# Mutating a helical minibinder against a Streptomyces peptidase

An isoleucine on a strand of the target, a peptidase from Streptomyces, lay at the heart of the site, where side chains from the first and third helices of a 68-residue minibinder converged on it. All structures and binding effects described here were predicted by computation, not measured at the bench.

Target sequence: MATEEITPESTPTAASELLVEPLGEAVTTAAEATKLYPIAPGVELHVRSGPGVNYSIVKTLRAGSSVPIICQRSGDTVSGYYGTSKIWDCIGNAQFVSDAYVKTGSDGYVAPRCS

Starting binder: MREYSYEEVIRIAMSYNDRKLLRILKRIYRINKNEEVRRFIAAMIEWLIDINADADDDGDDDGDYYYA

Backbone model:
């Protein structure tokens, strides 16, 4: 009689994308950071020099724009089109937008933390 | 010029203004062979071309709200 020694099958298949969070932070990879994300439809979005609404506005994105996400960090809480979030997306040197207006398809992090 | 890792490209992207960064990334893209890094650089290049083409347009609009 064989002992039960058989390990539970871990199924590392694509159907296990929810498993991107079982170990916690392993989900945020460069692959998720390699695309442009659209901003909320019909809005003009301020780009700030830091992760908050009191940082200087360095430019404004036109409706229909899409942005890269270089890295993400927490900052001021913003209630926006996609919900309430404290996540800010770095889109360039000293350039941040509130994740509450960026369509990442996730309410969490999709890119590395800035620090 | 050598190949750069994803982390090195992130550091470069946070070190230079948009116009200089565009020139640097185009050179890195030609040399780098890692597909994941190339995809990130390509996304950045597409973005930088778009915003640099509009750099002289401050977009002072009437009907749109400015958000966060």
């Amino acid at each position: 009689m064989a002992t039960e020694e058989i390990t539970p099958e871990s199924t590392p298949t694509a159907a296990s994308e929810l498993l991107v969070e079982p170990l916690g932070e392993a989900v945020t990879t460069a692959a998720e950071a390699t695309k442009l994300y659209p901003i909320a439809p019909g809005v003009e979005l301020h780009v700030r020099s830091g992760p908050g609404v009191n940082y200087s506005i360095v430019k404004t994105l036109r409706a229909g724009s899409s942005v890269p996400i270089i890295c993400q960090r927490s900052g001021d809480t913003v209630s926006g089109y996609y919900g309430t979030s404290k996540i800010w997306d770095c889109i360039g040197n000293a350039q941040f937008v509130s994740d509450a207006y960026v369509k990442t398809g996730s309410d969490g992090y999709v890119a590395p933390r800035c620090s | 010029m050598r190949e750069y890792s994803y982390e090195e490209v992130i550091r470069i992207a946070m070190s230079y203004n948009d116009r200089k960064l565009l020139r640097i990334l185009k050179r890195i893209y030609r040399i780098n062979k890692n597909e994941e890094v190339r995809r990130f650089i390509a996304a950045m290049i597409e973005w930088l071309i778009d915003i640099n083409a509009d750099a002289d347009d401050d977009g002072d609009d009437d009907g749109d709200y400015y958000y966060a």

That isoleucine, target I70, was covered by binder I10, A13, F40 and M44. Binder D18 formed a salt bridge with target K59 and a hydrogen bond to target Q95. Each step made one mutation in the template, meaning the best design so far.

## 1. A13->Y

Per the model, binding after A13->Y moved downward relative to the template. Binder A13, in helix 1, had rested against target I70, and the tyrosine variant could not be placed reliably on the target. A phenol ring probably needed more room than this close approach allowed, so alanine stayed.

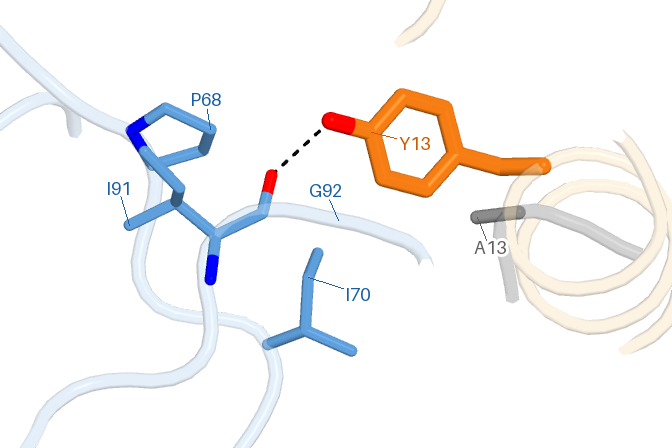
A13->Y near target P68, I70, I91 and G92, with the old side chain gray, the new one orange and target residues blue. In every panel, a dashed line is a polar contact in that particular model; the description keeps to bonds found in a majority of the models.

## 2. A68->E

The A68->E variant looked like neither a better nor a worse predicted binder than the template. The binder's terminal alanine had touched target V78 and Y101, whereas glutamate found no lasting partner. That small tail contact apparently contributed little. The mutation was not kept.

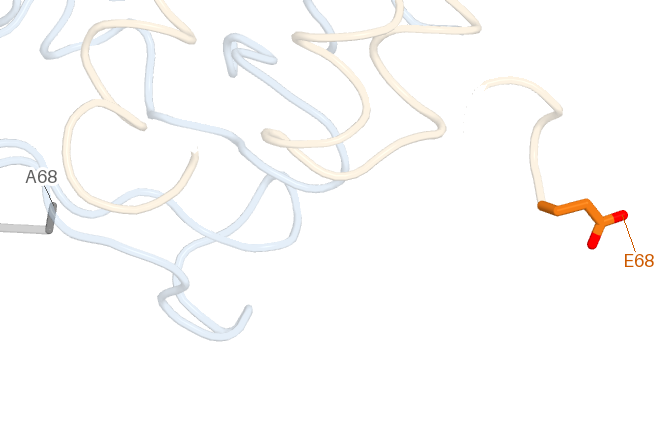
A68->E, with the old binder laid onto the new pose and no target residue near enough to draw.

## 3. W47->A

W47->A against the template gave the template a large advantage in predicted binding. From helix 3, the tryptophan had covered target L61, V67, P68 and I91 and hydrogen-bonded to the I91 backbone. With alanine, no dependable complex emerged. A methyl group presumably left this hydrophobic patch unfilled, and the variant was dropped.

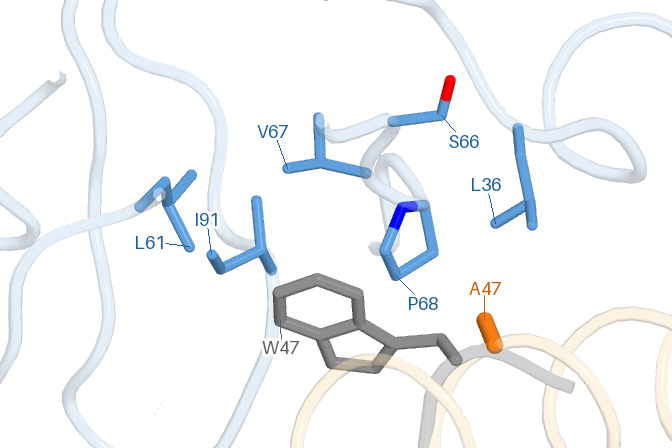
W47->A laid onto the earlier design's pose, among target L36, L61, S66, V67, P68 and I91.

## 4. Y6->R

Modelled binding fell below the template's after Y6->R. Binder Y6, in helix 1, had lain against target P112, while the arginine variant's position was uncertain. Aromatic rings often stack well on proline, and a flexible, charged chain was likely a poor substitute. Tyrosine was retained.

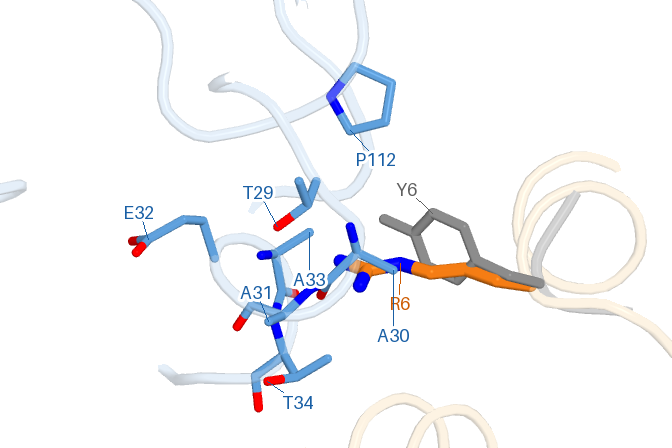
Y6->R laid onto the earlier design's pose, beside target T29 to T34 and P112.

## 5. S15->D

The S15->D variant was predicted to be a worse binder than the template. Serine, in helix 1, had only grazed target N93, yet the aspartate variant did not dock convincingly. So slight a contact did not explain the loss, though a charge at the interface edge may have been costly to desolvate. Serine stayed.

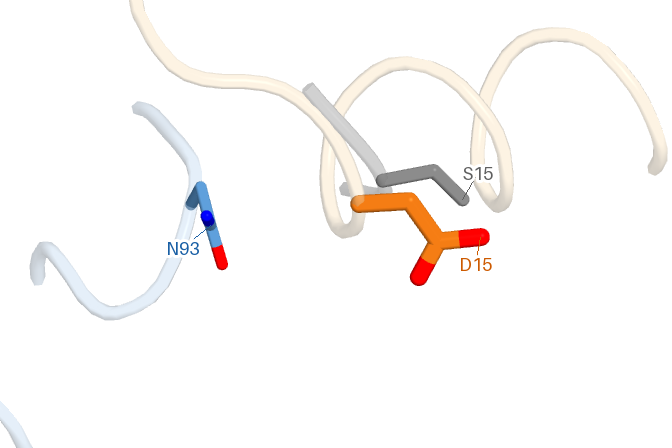
S15->D next to target N93.

## 6. E36->D

E36->D versus the template left the computed advantage with the template. Binder E36, in helix 3, had no persistent partner, whereas aspartate touched target A30. Binder Y6 and F40 also picked up target A33, while binder M44 lost target P68. These shifts gave no clear reason for the decline, and the mutation was discarded despite its new contacts.

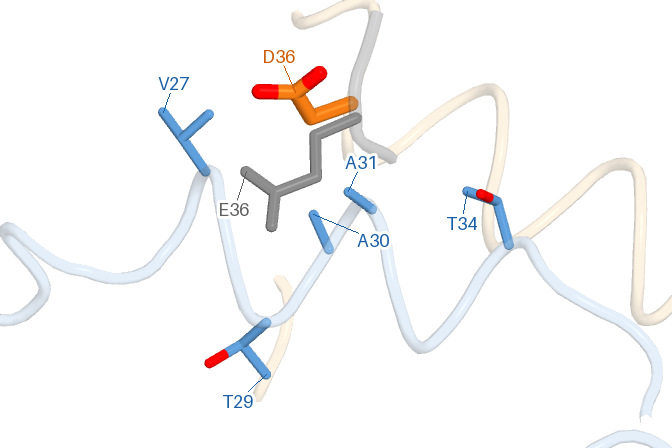
E36->D with target V27, T29, A30, A31 and T34.

## 7. M44->I

Per the model, binding moved upward from the template after M44->I. Methionine in helix 3 had reached target P68 and I70, while isoleucine touched only I70. The branched, less flexible side chain may have fitted there at a smaller entropic cost. Losing P68 was compatible with a gain, which argued against blaming that loss alone for step 6. This variant became the template.

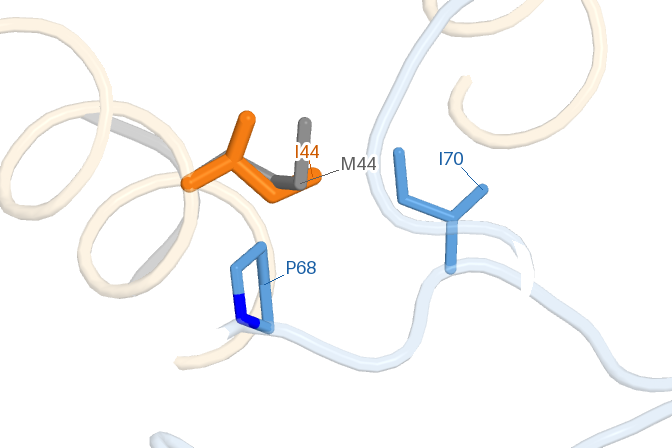
M44->I at target P68 and I70, with the old binder laid onto the new pose.

## 8. M14->F

In the prediction, the M14->F variant looked like a far worse binder than the template. Methionine in helix 1 had nestled against target C71 and C90, and phenylalanine left no trustworthy binding mode. The cysteine surface probably suited a slim, bendable thioether better than a rigid ring. Methionine was kept.

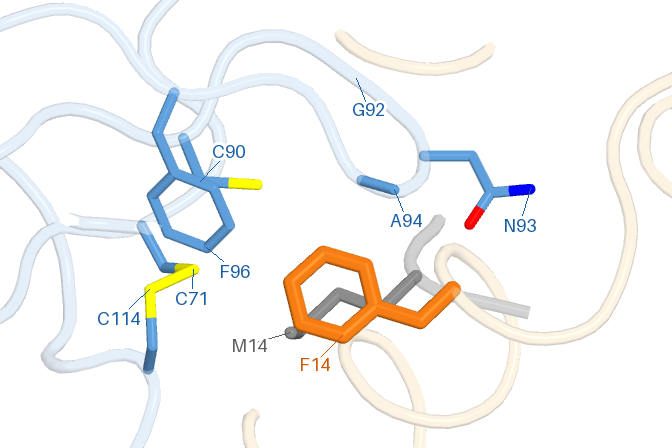
M14->F among target C71, C90, G92, N93, A94, F96 and C114.

## 9. D57->A

D57->A against the template was a tie in predicted binding. Neither side chain, late in helix 3, held a contact with the target. Binder W47 picked up target S66 without evident benefit, and the template was unchanged.

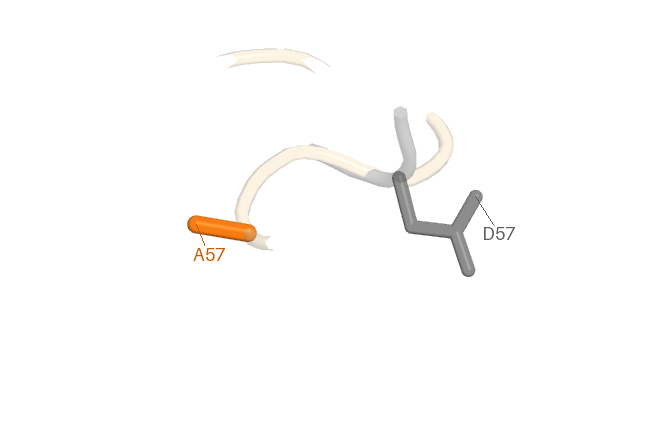
D57->A, with the old binder laid onto the new pose and no target residue in drawing range.

## 10. Y6->W

Computed binding dropped far below the template's after Y6->W. Tyrosine's contact with target P112 gave way to a complex that could not be modelled with confidence. Aromatic character alone was therefore insufficient. Taken with the arginine result, this suggested a space fitted to tyrosine's size and shape, and Y6 remained.

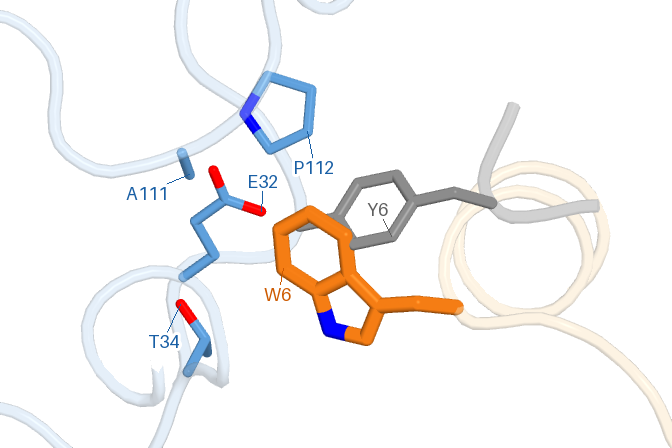
Y6->W near target E32, T34, A111 and P112.

## 11. R11->D

The R11->D variant looked no better and no worse than the template in modelled binding. Neither residue at this helix 1 position engaged the target steadily, which probably explained why reversing the charge was tolerated. The mutation was not carried forward.

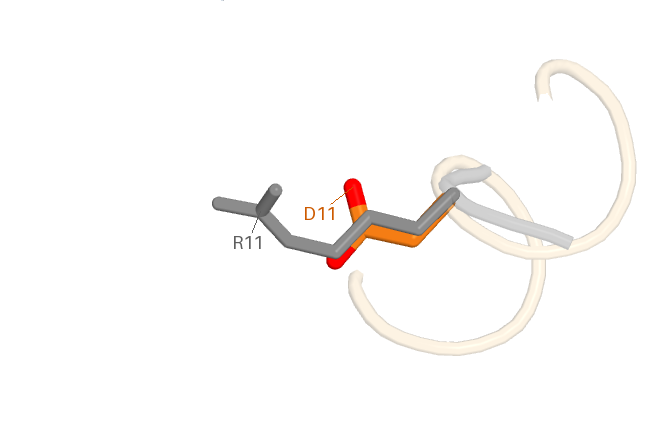
R11->D, with no target residue close enough to show.

## 12. E7->N

E7->N and the template came out level in predicted binding. Glutamate in helix 1 had merely brushed target P112, and asparagine did the same. The negative charge seemed to matter little there, and the template kept E7.

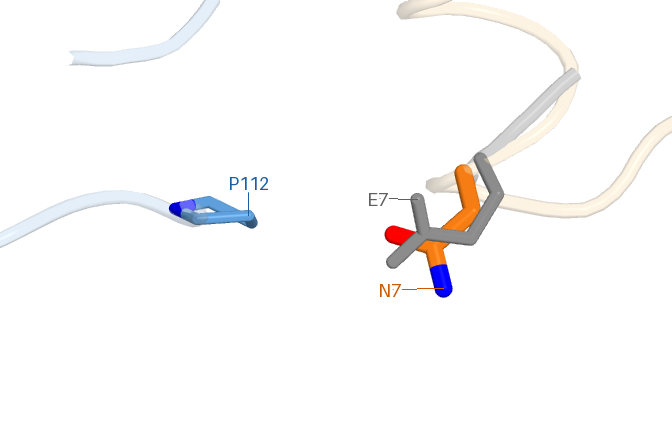
E7->N beside target P112.

## 13. A43->S

Per the model, binding rose above the template's after A43->S. Alanine in helix 3 had sat against target T34, K35 and L36. Serine stayed against K35 and hydrogen-bonded to its backbone. The binder also shifted, adding hydrogen bonds from its R39 to the backbone of target A33 and from its E46 to target T34.

Loops often leave backbone groups available to a small hydroxyl, so the gain plausibly came from better polar pairing along this target loop. The variant, now M44->I + A43->S, became the template.

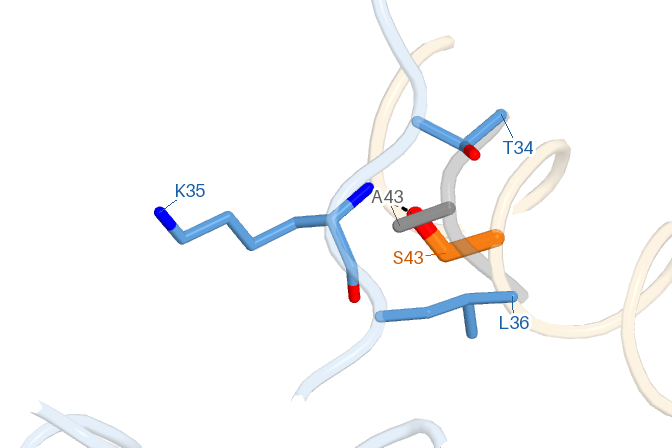
A43->S against target T34, K35 and L36.

## 14. W47->F

The W47->F variant looked like a better predicted binder than the template. By this stage tryptophan touched target S66, V67, P68 and I91, without its original hydrogen bond. Phenylalanine exchanged S66 for L61 and kept the others. The pose shifted again, bringing binder S43 against target L36.

The smaller ring may have seated more snugly while still supplying the bulk that alanine lacked. The mutation joined the template.

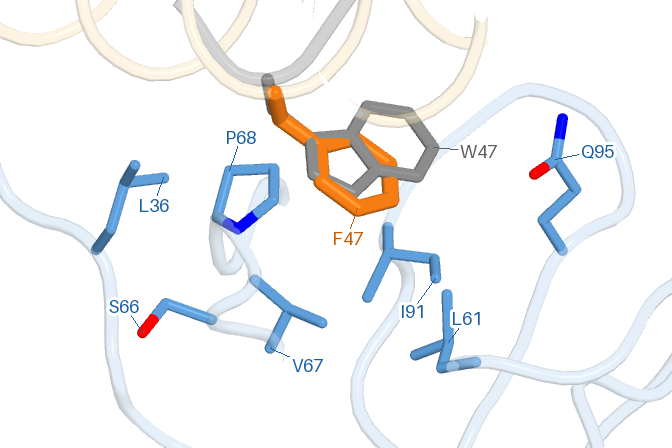
W47->F among target L36, L61, S66, V67, P68, I91 and Q95.

## 15. R39->E

R39->E versus the template ended in a computed tie for binding. Both side chains lay against target A33 and T34 from helix 3. The contact probably relied on atoms the two residues share rather than on their opposite charges. Arginine stayed.

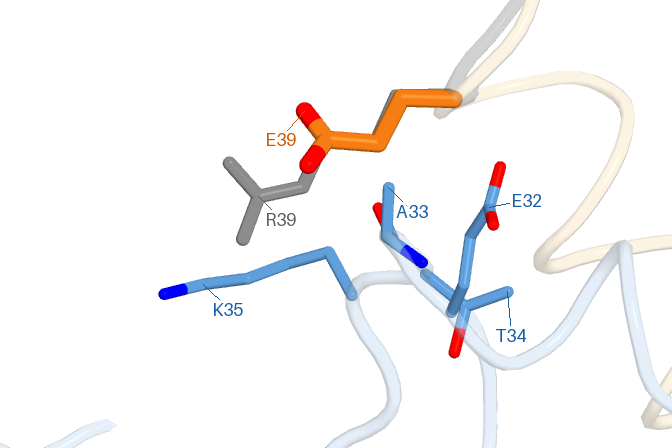
R39->E alongside target E32, A33, T34 and K35.

## 16. F47->V

Modelled binding moved sharply downward from the template after F47->V. Phenylalanine had spanned target L61, V67, P68 and I91, while the valine variant had no reliable placement. Like alanine, valine was nonpolar but probably too short to cover the patch that both aromatic residues reached. F47 was retained.

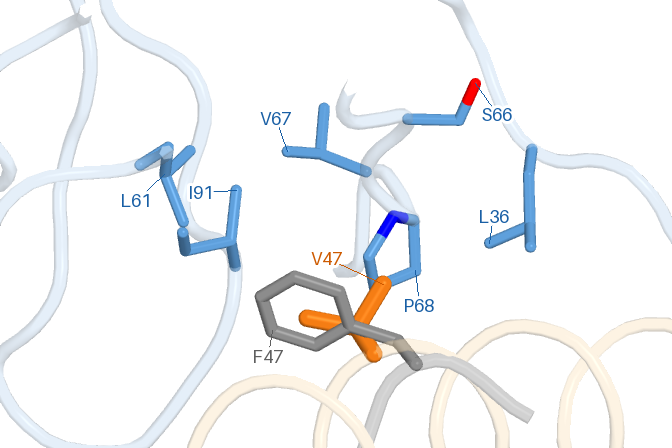
F47->V laid onto the earlier design's pose, with target L36, L61, S66, V67, P68 and I91.

## 17. D57->R

The D57->R variant was predicted to bind about as well as the template. Aspartate had made no stable contact, and arginine brought a positive charge near target R62. Any repulsion was apparently small, perhaps screened by solvent. As with alanine here, the mutation was not adopted.

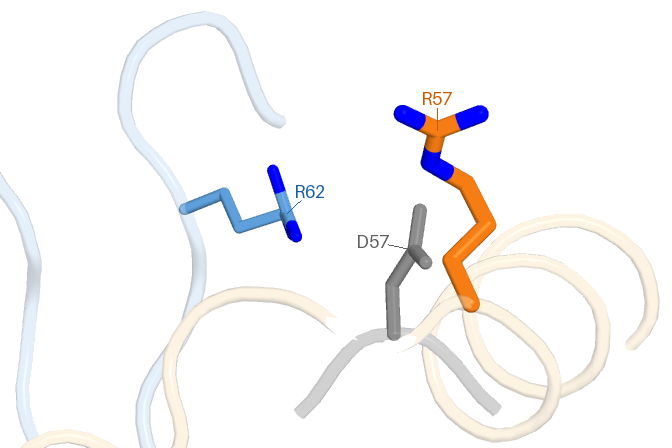
D57->R near target R62.

## The final design and what the target wanted

The best design carried M44->I + A43->S + W47->F. It was predicted to bind far better than the starting binder, with a confidently modelled interface.

Final binder: MREYSYEEVIRIAMSYNDRKLLRILKRIYRINKNEEVRRFIASIIEFLIDINADADDDGDDDGDYYYA

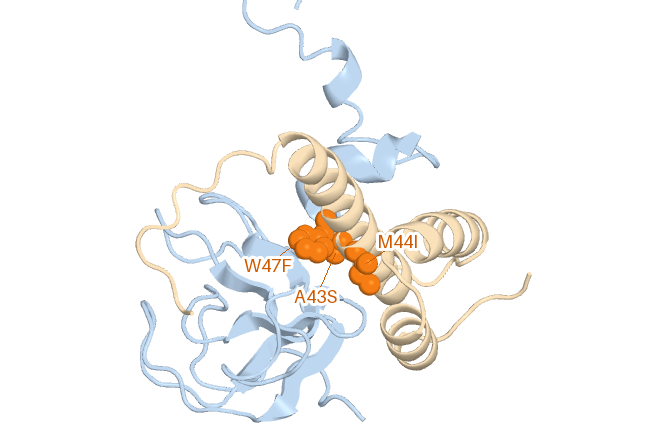
The final complex, with the target pale blue, the binder pale orange and the mutated side chains S43, I44 and F47 as orange spheres.

The predictions favored a closely fitted hydrophobic center. Binder position 47 needed an aromatic ring over target L61, V67, P68 and I91, with phenylalanine the best of those tried. Target I70 was best served by a small residue at binder 13 and isoleucine at 44, alongside the unmutated I10 and F40. Flexible binder M14 suited target C71 and C90, and binder Y6 suited target P112.

At the rim, the predictions favored a small hydroxyl at binder 43, bonded to the backbone of target K35. Binder E46 paired with target T34, and binder D18 with target K59 and Q95, though neither was tested by mutation.

The most costly predicted changes were shrinking binder 47 to alanine or valine and placing phenylalanine at 14 or tryptophan at 6. Tyrosine at 13, arginine at 6 and aspartate at 15 or 36 were also disfavored. The charge changes tried at binder 7, 11, 39, 57 and 68 made little predicted difference, and the binder's tail was absent from the final interface.